Researcher: The target is a bacterial universal stress protein: MIKTILIPTDGSAYSRYAVEYAVDLCAALKADLVLVSVVDVRFDMYDVYSEFHSPVRIEEVIREQMSKALDKQAAEIQGREIKVRKILKVGDVINEILTVVKEEGIDLIVIGTHGRKGVSRFLLGSTTEKLVRSAPCPVLTVRPPEEK
The starting nanobody, numbered sequentially, is: QVQLVESGGGPVEAGGSLRLSCAASGRTDDVDIMAWFRQAPGKEREFLSVLFWDVDKASIADSVKGRFTMSRDPAKITVYLQMNGLKPEDTAVYYCAAMEFNGGSGLGRRSGYDDWGQGTQVTVSS

Structure prediction before any mutation:
Amino acid sequence: MIKTILIPTDGSAYSRYAVEYAVDLCAALKADLVLVSVVDVRFDMYDVYSEFHSPVRIEEVIREQMSKALDKQAAEIQGREIKVRKILKVGDVINEILTVVKEEGIDLIVIGTHGRKGVSRFLLGSTTEKLVRSAPCPVLTVRPPEEK
Amino acid sequence: QVQLVESGGGPVEAGGSLRLSCAASGRTDDVDIMAWFRQAPGKEREFLSVLFWDVDKASIADSVKGRFTMSRDPAKITVYLQMNGLKPEDTAVYYCAAMEFNGGSGLGRRSGYDDWGQGTQVTVSS
Repeated sequence: MIKTILIPTDGSAYSRYAVEYAVDLCAALKADLVLVSVVDVRFDMYDVYSEFHSPVRIEEVIREQMSKALDKQAAEIQGREIKVRKILKVGDVINEILTVVKEEGIDLIVIGTHGRKGVSRFLLGSTTEKLVRSAPCPVLTVRPPEEK
Repeated sequence: QVQLVESGGGPVEAGGSLRLSCAASGRTDDVDIMAWFRQAPGKEREFLSVLFWDVDKASIADSVKGRFTMSRDPAKITVYLQMNGLKPEDTAVYYCAAMEFNGGSGLGRRSGYDDWGQGTQVTVSS
């Protein structure tokens, strides 16, 4: 039934735990994994454009950095005998993820519950909340491990 | 938890040069972006430069472009700020900062950075 699992990742520690869970799940179900990263080009309103060269050049550097982060995560998975595909998108995070879900026939989304640093483990990040509300397939949320 | 330690600050005459260093330690495997900021007395912290670690590329703020450059030493998990043609208005505490890459949000803002050094004082005399 579940043949293809999508995991959005931005390369952060929260993405890592969710990626690891998705890998374990793919192994157990003999499902394929699609790693997707979205470069959000809406950083224009804060200060970056006034402090950097052309926005196009900084966007290119950001894309390159994200691509290398994806490559690193995929390489960490290679020994698991799971078919892994990497997809890099540029645009609105939610819309681009949902486009991949439709185009790739995704059966399940796995995503972490936390945003960046300092967010309570009991609160959903805004990206996660929006995906849960709008995804056309089941969404499985993963919490980071408790500190020991 | 990444610990950042700046060094290389101090007094310097106008027109002179300094090279600041920032060494990272601790959980450095999550450090994707390092940046330099400065804060003059009574002013807000000002963005100066950012380095994207994995691609070894840096961008410099227009206010110091042509005078400051940023670089790294990957063997030491260290970034540098080379400052040339120093002026009295460059007098400030210089801070190193680090963050995980998150698709580009907050790169030029203090609030985008998770970890900060204690700062190193640069004083440029006329």
How does it sit?

Modeller: Every structure and outcome here is computed, with nothing measured in an assay. CDR2 lies along a target helix, with binder Phe52 against target Ile58, Val61, Ile62 and Gln65. Framework residues cover target Glu51, Phe52 and His53, while CDR3 reaches target Ser12, Asp47, Ile62 and Arg116.

Researcher: If Gly103→Gln and Ser105→Leu in CDR3 are the only differences, does binding stay the same?

Modeller: No, predicted binding decreases. Gly103 grazes target Val39, Asp40, Ile62 and Met66, while Ser105 has no lasting contact. The mutant cannot be placed reliably. Crowding is plausible, but either change could be responsible.

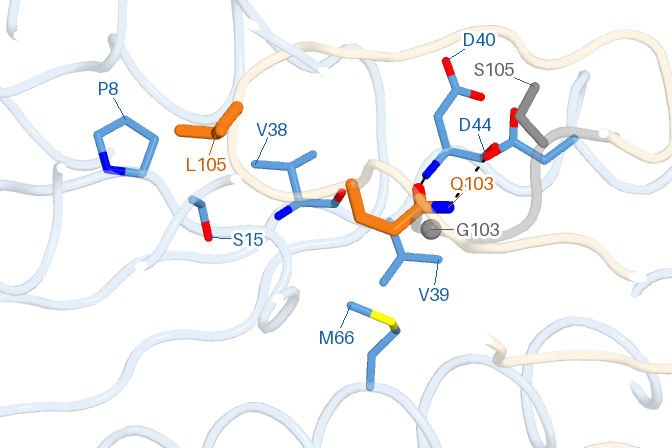
Gly103→Gln and Ser105→Leu near target Val39, Asp40 and Met66, with old side chains gray, new ones orange and target residues blue. Here and below, any dashes link polar atoms that lie close in one sampled model; the description keeps to bonds found in a majority of the models.

Researcher: Any penalty from Glu100→Tyr with Phe101→Val in CDR3?

Modeller: Yes, a predicted penalty. Originally, Glu100 hydrogen-bonds to the target's Ala13 backbone, and Phe101 rests on target Ile62, Gln65 and Met66. Losing a carboxylate or shrinking that hydrophobic cover could hurt, but the mutant's position is uncertain.

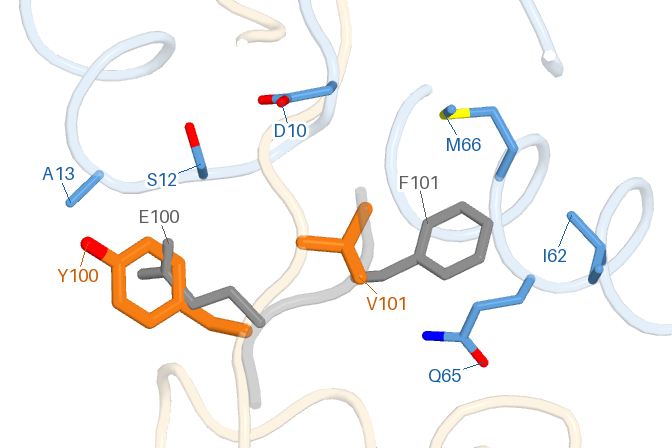
Glu100→Tyr and Phe101→Val, overlaid on the earlier pose, near target Ser12, Ala13, Ile62 and Met66.

Researcher: Claim: Asp54→Ala in CDR2 with Gly108→Leu in CDR3 makes a better binder. Agree?

Modeller: Disagree; the prediction is about equal. Ala54 keeps the backbone hydrogen bond to target Gln65 but loses the side-chain one. Leu108 rests on target Val48, which glycine only brushes, while binder Asn102 leaves target Arg116. Gains and losses may cancel.

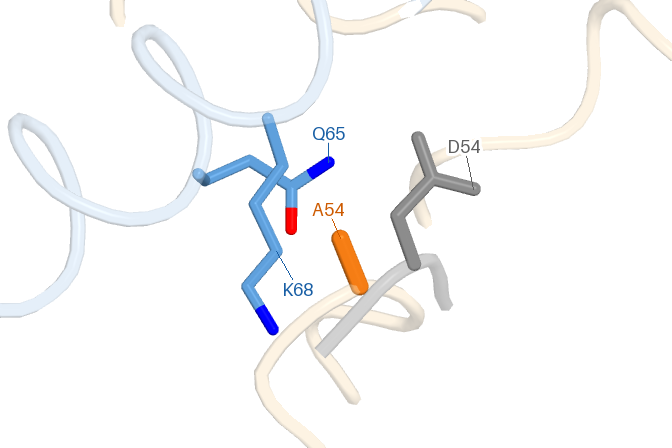
Asp54→Ala beside target Gln65 and Lys68.

Researcher: How do Val55→Tyr in CDR2 and Gly103→His alter recognition?

Modeller: Predicted recognition worsens. Val55 nestles against target Glu64, Gln65 and Lys68, and Gly103 lies near target Met66. Either ring might be too bulky, though no dependable pose emerges to tell us.

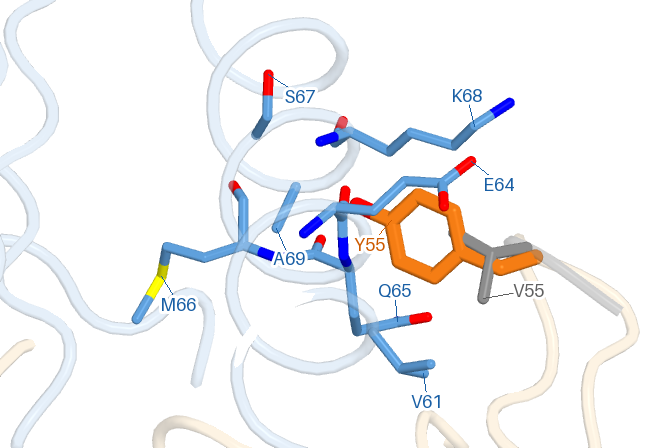
Val55→Tyr, overlaid on the earlier pose, near target Glu64, Gln65 and Lys68.

Researcher: Which binds more tightly, a mutant with Asp54→Ile and Gly108→Val or the starting design?

Modeller: The mutant, by prediction, so it becomes the best design so far. Ile54 gives up aspartate's side-chain hydrogen bond, but retains the backbone bond to target Gln65 and extends its packing to target Ala69. Val108 meets target Asp47 and Glu51, and binder Asp62 gains contacts with target Phe52 and His53. Branched hydrophobic side chains may fill these spots better, though the credit cannot be divided.

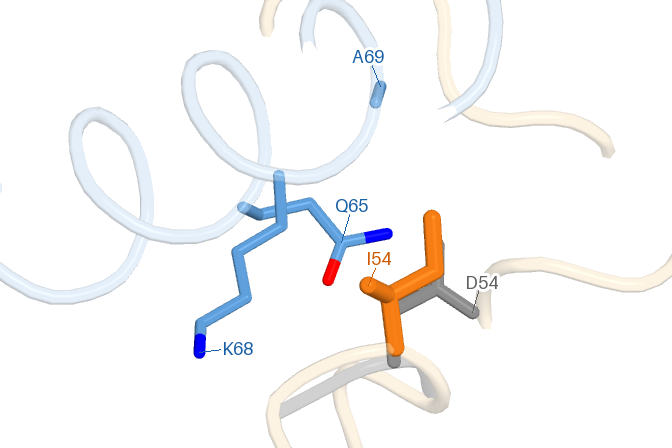
Asp54→Ile beside target Gln65, Lys68 and Ala69.

Researcher: Would you keep or drop Arg109→Ser in CDR3?

Modeller: Either way; predicted binding hardly shifts, so Arg109 stays. Serine loses arginine's packing and salt bridge with target Asp47, suggesting that this charge pair contributes little.

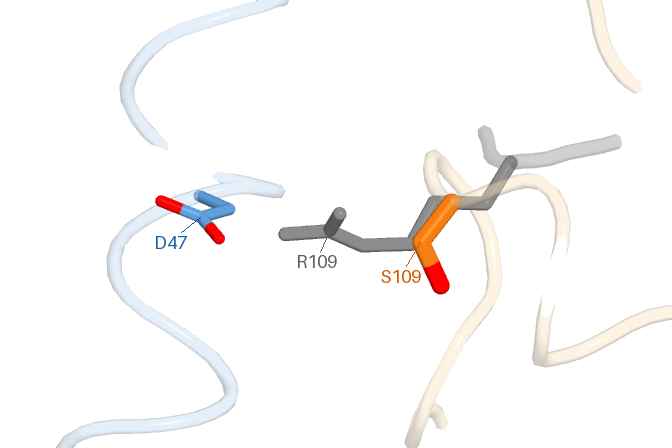
Arg109→Ser near target Asp47.

Researcher: With Gly103→Ala as the only difference, does binding stay the same?

Modeller: No, predicted binding falls sharply. Glycine only skims target Ile62 and Met66, yet adding a methyl group leaves no reliable pose. The loop may need glycine's backbone freedom, or lack room for a side chain.

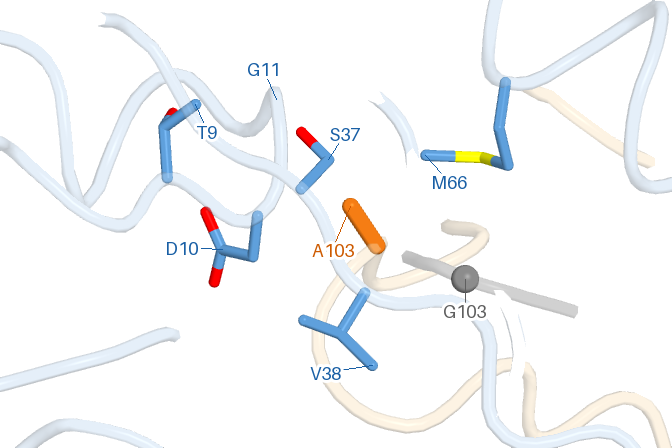
Gly103→Ala near target Asp10, Val38 and Met66.

Researcher: Any penalty from Gly103→Thr?

Modeller: Yes, predicted binding is weaker, and the placement is again uncertain. A polar side chain also fails to replace glycine near target Ile62 and Met66, consistent with a constraint on space or loop shape.

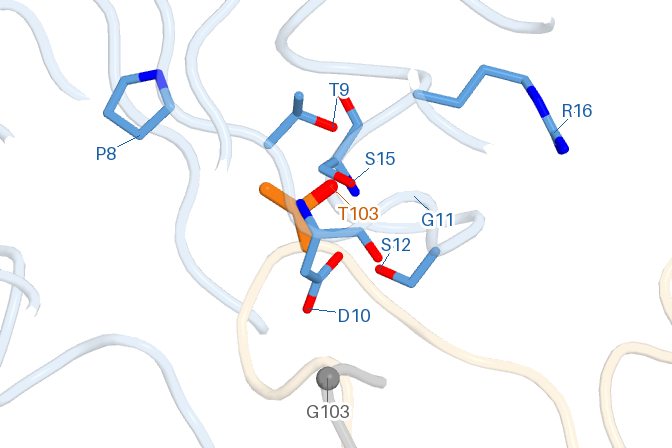
Gly103→Thr, overlaid on the earlier pose, near target Asp10, Gly11 and Ser12.

Researcher: Claim: Ser59→Met in CDR2 with Glu100→Asp beats the best design so far. Agree?

Modeller: Agree, it is predicted to bind better, and both changes carry forward. Met59 touches target Phe52 and Ile58 as serine does, perhaps covering that hydrophobic patch more fully. The shorter Asp100 keeps target Ser12 but loses Ala13. Backbone hydrogen bonds appear from binder Asp32 to target Gln65, and from binder Ser105 and Gly106 to target Asp44. Neither change is isolated.

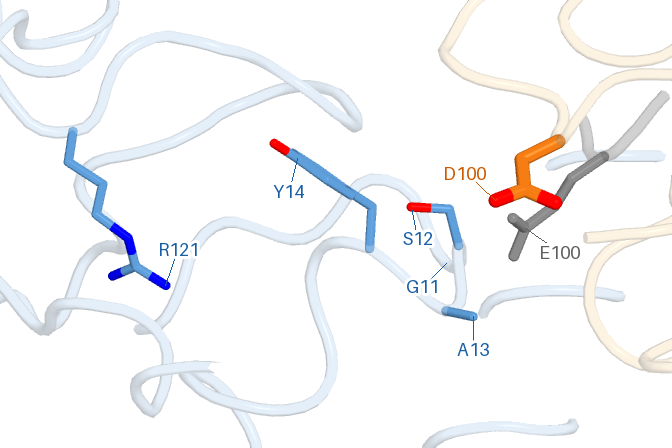
Glu100→Asp near target Ser12, Ala13 and Tyr14.

Researcher: How does Gly106→His in CDR3 alter recognition?

Modeller: Predicted recognition is essentially unchanged, so Gly106 stays. Histidine leans on target Phe43, but binder positions 105 and 106 lose their backbone bonds to target Asp44. Binder residues 100 to 102 gain contacts with target Arg116, possibly compensating.

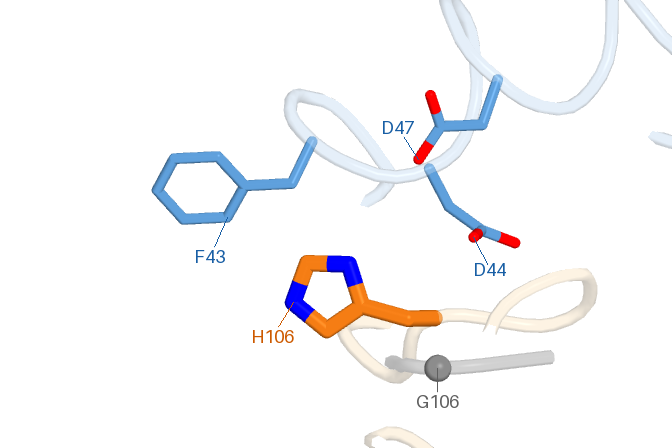
Gly106→His near target Phe43, Asp44 and Asp47.

Researcher: Which binds more tightly, a mutant with Ile54→Asp and Met59→Ser or the best design so far?

Modeller: The best design so far, by a wide predicted margin. Asp54 hydrogen-bonds to target Gln65 and Lys68 but loses Ala69, and Ser59 loses target Ile58. Binder Val55 also loses its backbone bond to target Gln65. This suggests hydrophobic bulk matters at one or both positions.

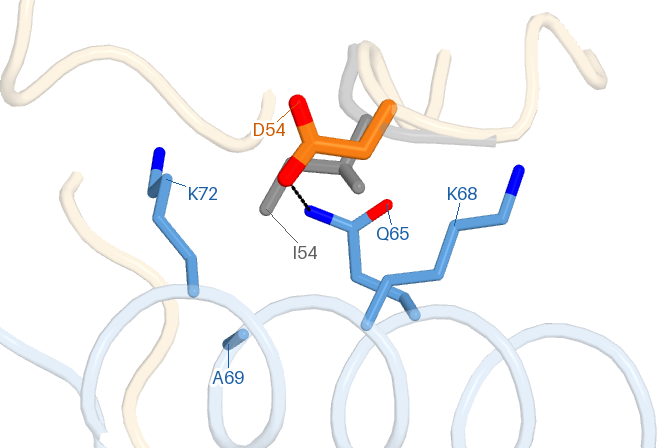
Ile54→Asp near target Gln65, Lys68 and Ala69.

Researcher: Keep or drop Asn102→Phe with Asp114→Gln in CDR3?

Modeller: Either way; predicted binding is similar, so neither carries forward. Asn102 only brushes target Asp10 and Arg116, whereas phenylalanine settles against target Asp44 and Ile62. Gln114 forfeits the salt bridge to target Arg116, and binder Phe101 moves from target Ile62 and Gln65 to Asp10 and Ser12. These trades may balance.

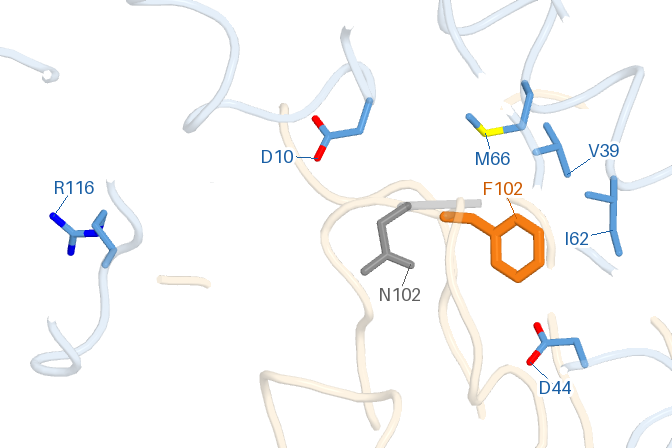
Asn102→Phe near target Asp44, Ile62 and Met66.

Researcher: If Asp32→Asn in CDR1 is the only difference, does binding stay the same?

Modeller: No, predicted binding increases, and Asn32 carries forward. Both residues make a backbone hydrogen bond to target Gln65. Elsewhere, binder Asp100 gains a bond to the target's Ala13 backbone, and binder Phe101 exchanges target Ile62 and Gln65 for Asp10 and Arg116. Removing a negative charge may help CDR3 settle, but position 32's own contacts don't explain the gain.

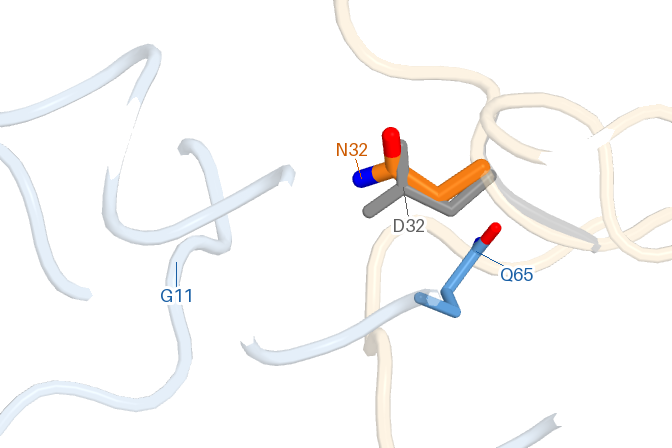
Asp32→Asn near target Gly11 and Gln65.

Researcher: Any penalty from Asp29→Glu in CDR1?

Modeller: None predicted, and no bonus, so Asp29 stays. Aspartate just grazes target Lys72, glutamate finds no regular partner, and binder Asp30 stops resting on target Ala13. The position appears peripheral.

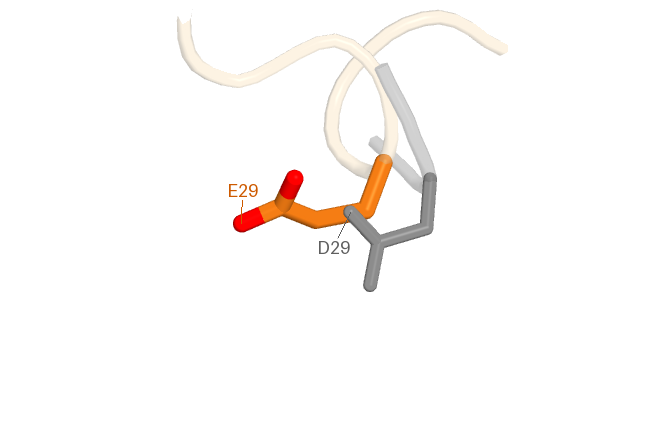
Asp29→Glu, with no target residue close enough to draw.

Researcher: Claim: the binder's Phe52→His in CDR2 with Asp114→Gln improves binding. Agree?

Modeller: Disagree; predicted binding is far worse, with no trustworthy pose. Phenylalanine covers target Ile58, Val61 and Ile62, a hydrophobic patch that probably suits polar histidine poorly. Gln114 removes the charge paired with target Arg116, but is tolerated in the earlier pairing, so suspicion falls on His52, without proof.

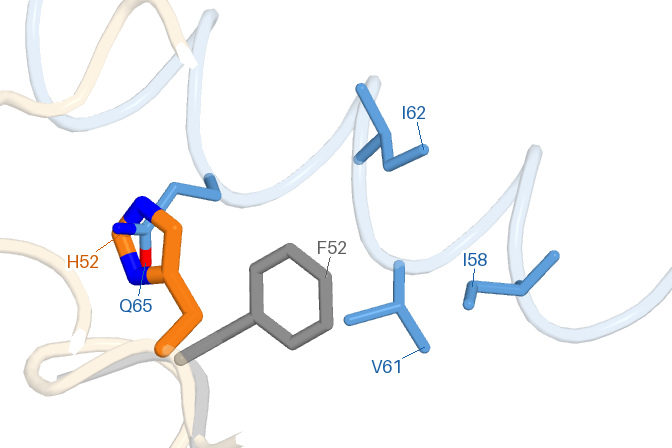
Binder Phe52→His, overlaid on the earlier pose, near target Ile58, Val61, Ile62 and Gln65.

Researcher: How do Asn102→Ser and Leu107→Arg in CDR3 alter recognition?

Modeller: Predicted recognition worsens greatly. In the best design so far, Asn102 hydrogen-bonds to target Gln65 and the Asp10 backbone, and Leu107 lies against target Ile58. The shorter serine only skims target Asp10, while charged arginine leaves the hydrophobic patch and grazes target Asp44. The pose shifts, and binder Asp62 loses target Glu51, Phe52 and His53. Either change could drive this.

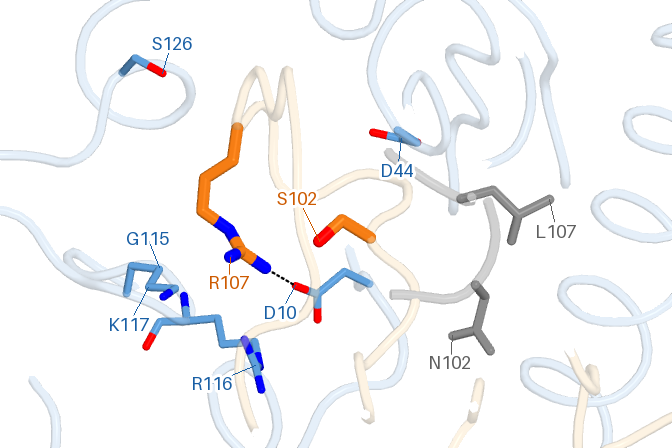
Asn102→Ser and Leu107→Arg, with the old binder overlaid on the new pose, near target Asp10, Asp44 and Arg116.

Researcher: Which design is best overall?

Modeller: The one combining Asp32→Asn, Asp54→Ile, Ser59→Met, Glu100→Asp and Gly108→Val: QVQLVESGGGPVEAGGSLRLSCAASGRTDDVNIMAWFRQAPGKEREFLSVLFWIVDKAMIADSVKGRFTMSRDPAKITVYLQMNGLKPEDTAVYYCAAMDFNGGSGLVRRSGYDDWGQGTQVTVSS
Its predicted binding is far better than the start's, with moderate confidence in the interface.

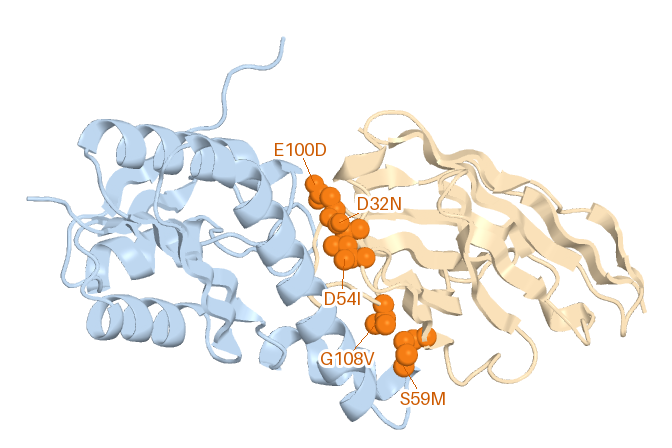
The final complex, with the target pale blue, the binder pale orange and changed side chains as orange spheres.

Researcher: What does this target want from a binder?

Modeller: The predictions favor hydrophobic cover along the target helix from Ile58 to Ala69, supplied by binder Phe52, Ile54, Val55, Met59 and Leu107, with backbone hydrogen bonds to target Gln65. They favor neutral asparagine at binder position 32 and glycine at 103. Binder Asp100 and Asn102 provide polar contacts around target Asp10 and Ala13, while binder Phe47, Asp62 and Val108 meet the stretch around target Glu51. The salt bridge from binder Arg109 looks dispensable.

Above all, they disfavor a side chain at binder position 103. Evidence from paired changes also warns against making binder positions 52, 54, 59 or 107 polar or charged.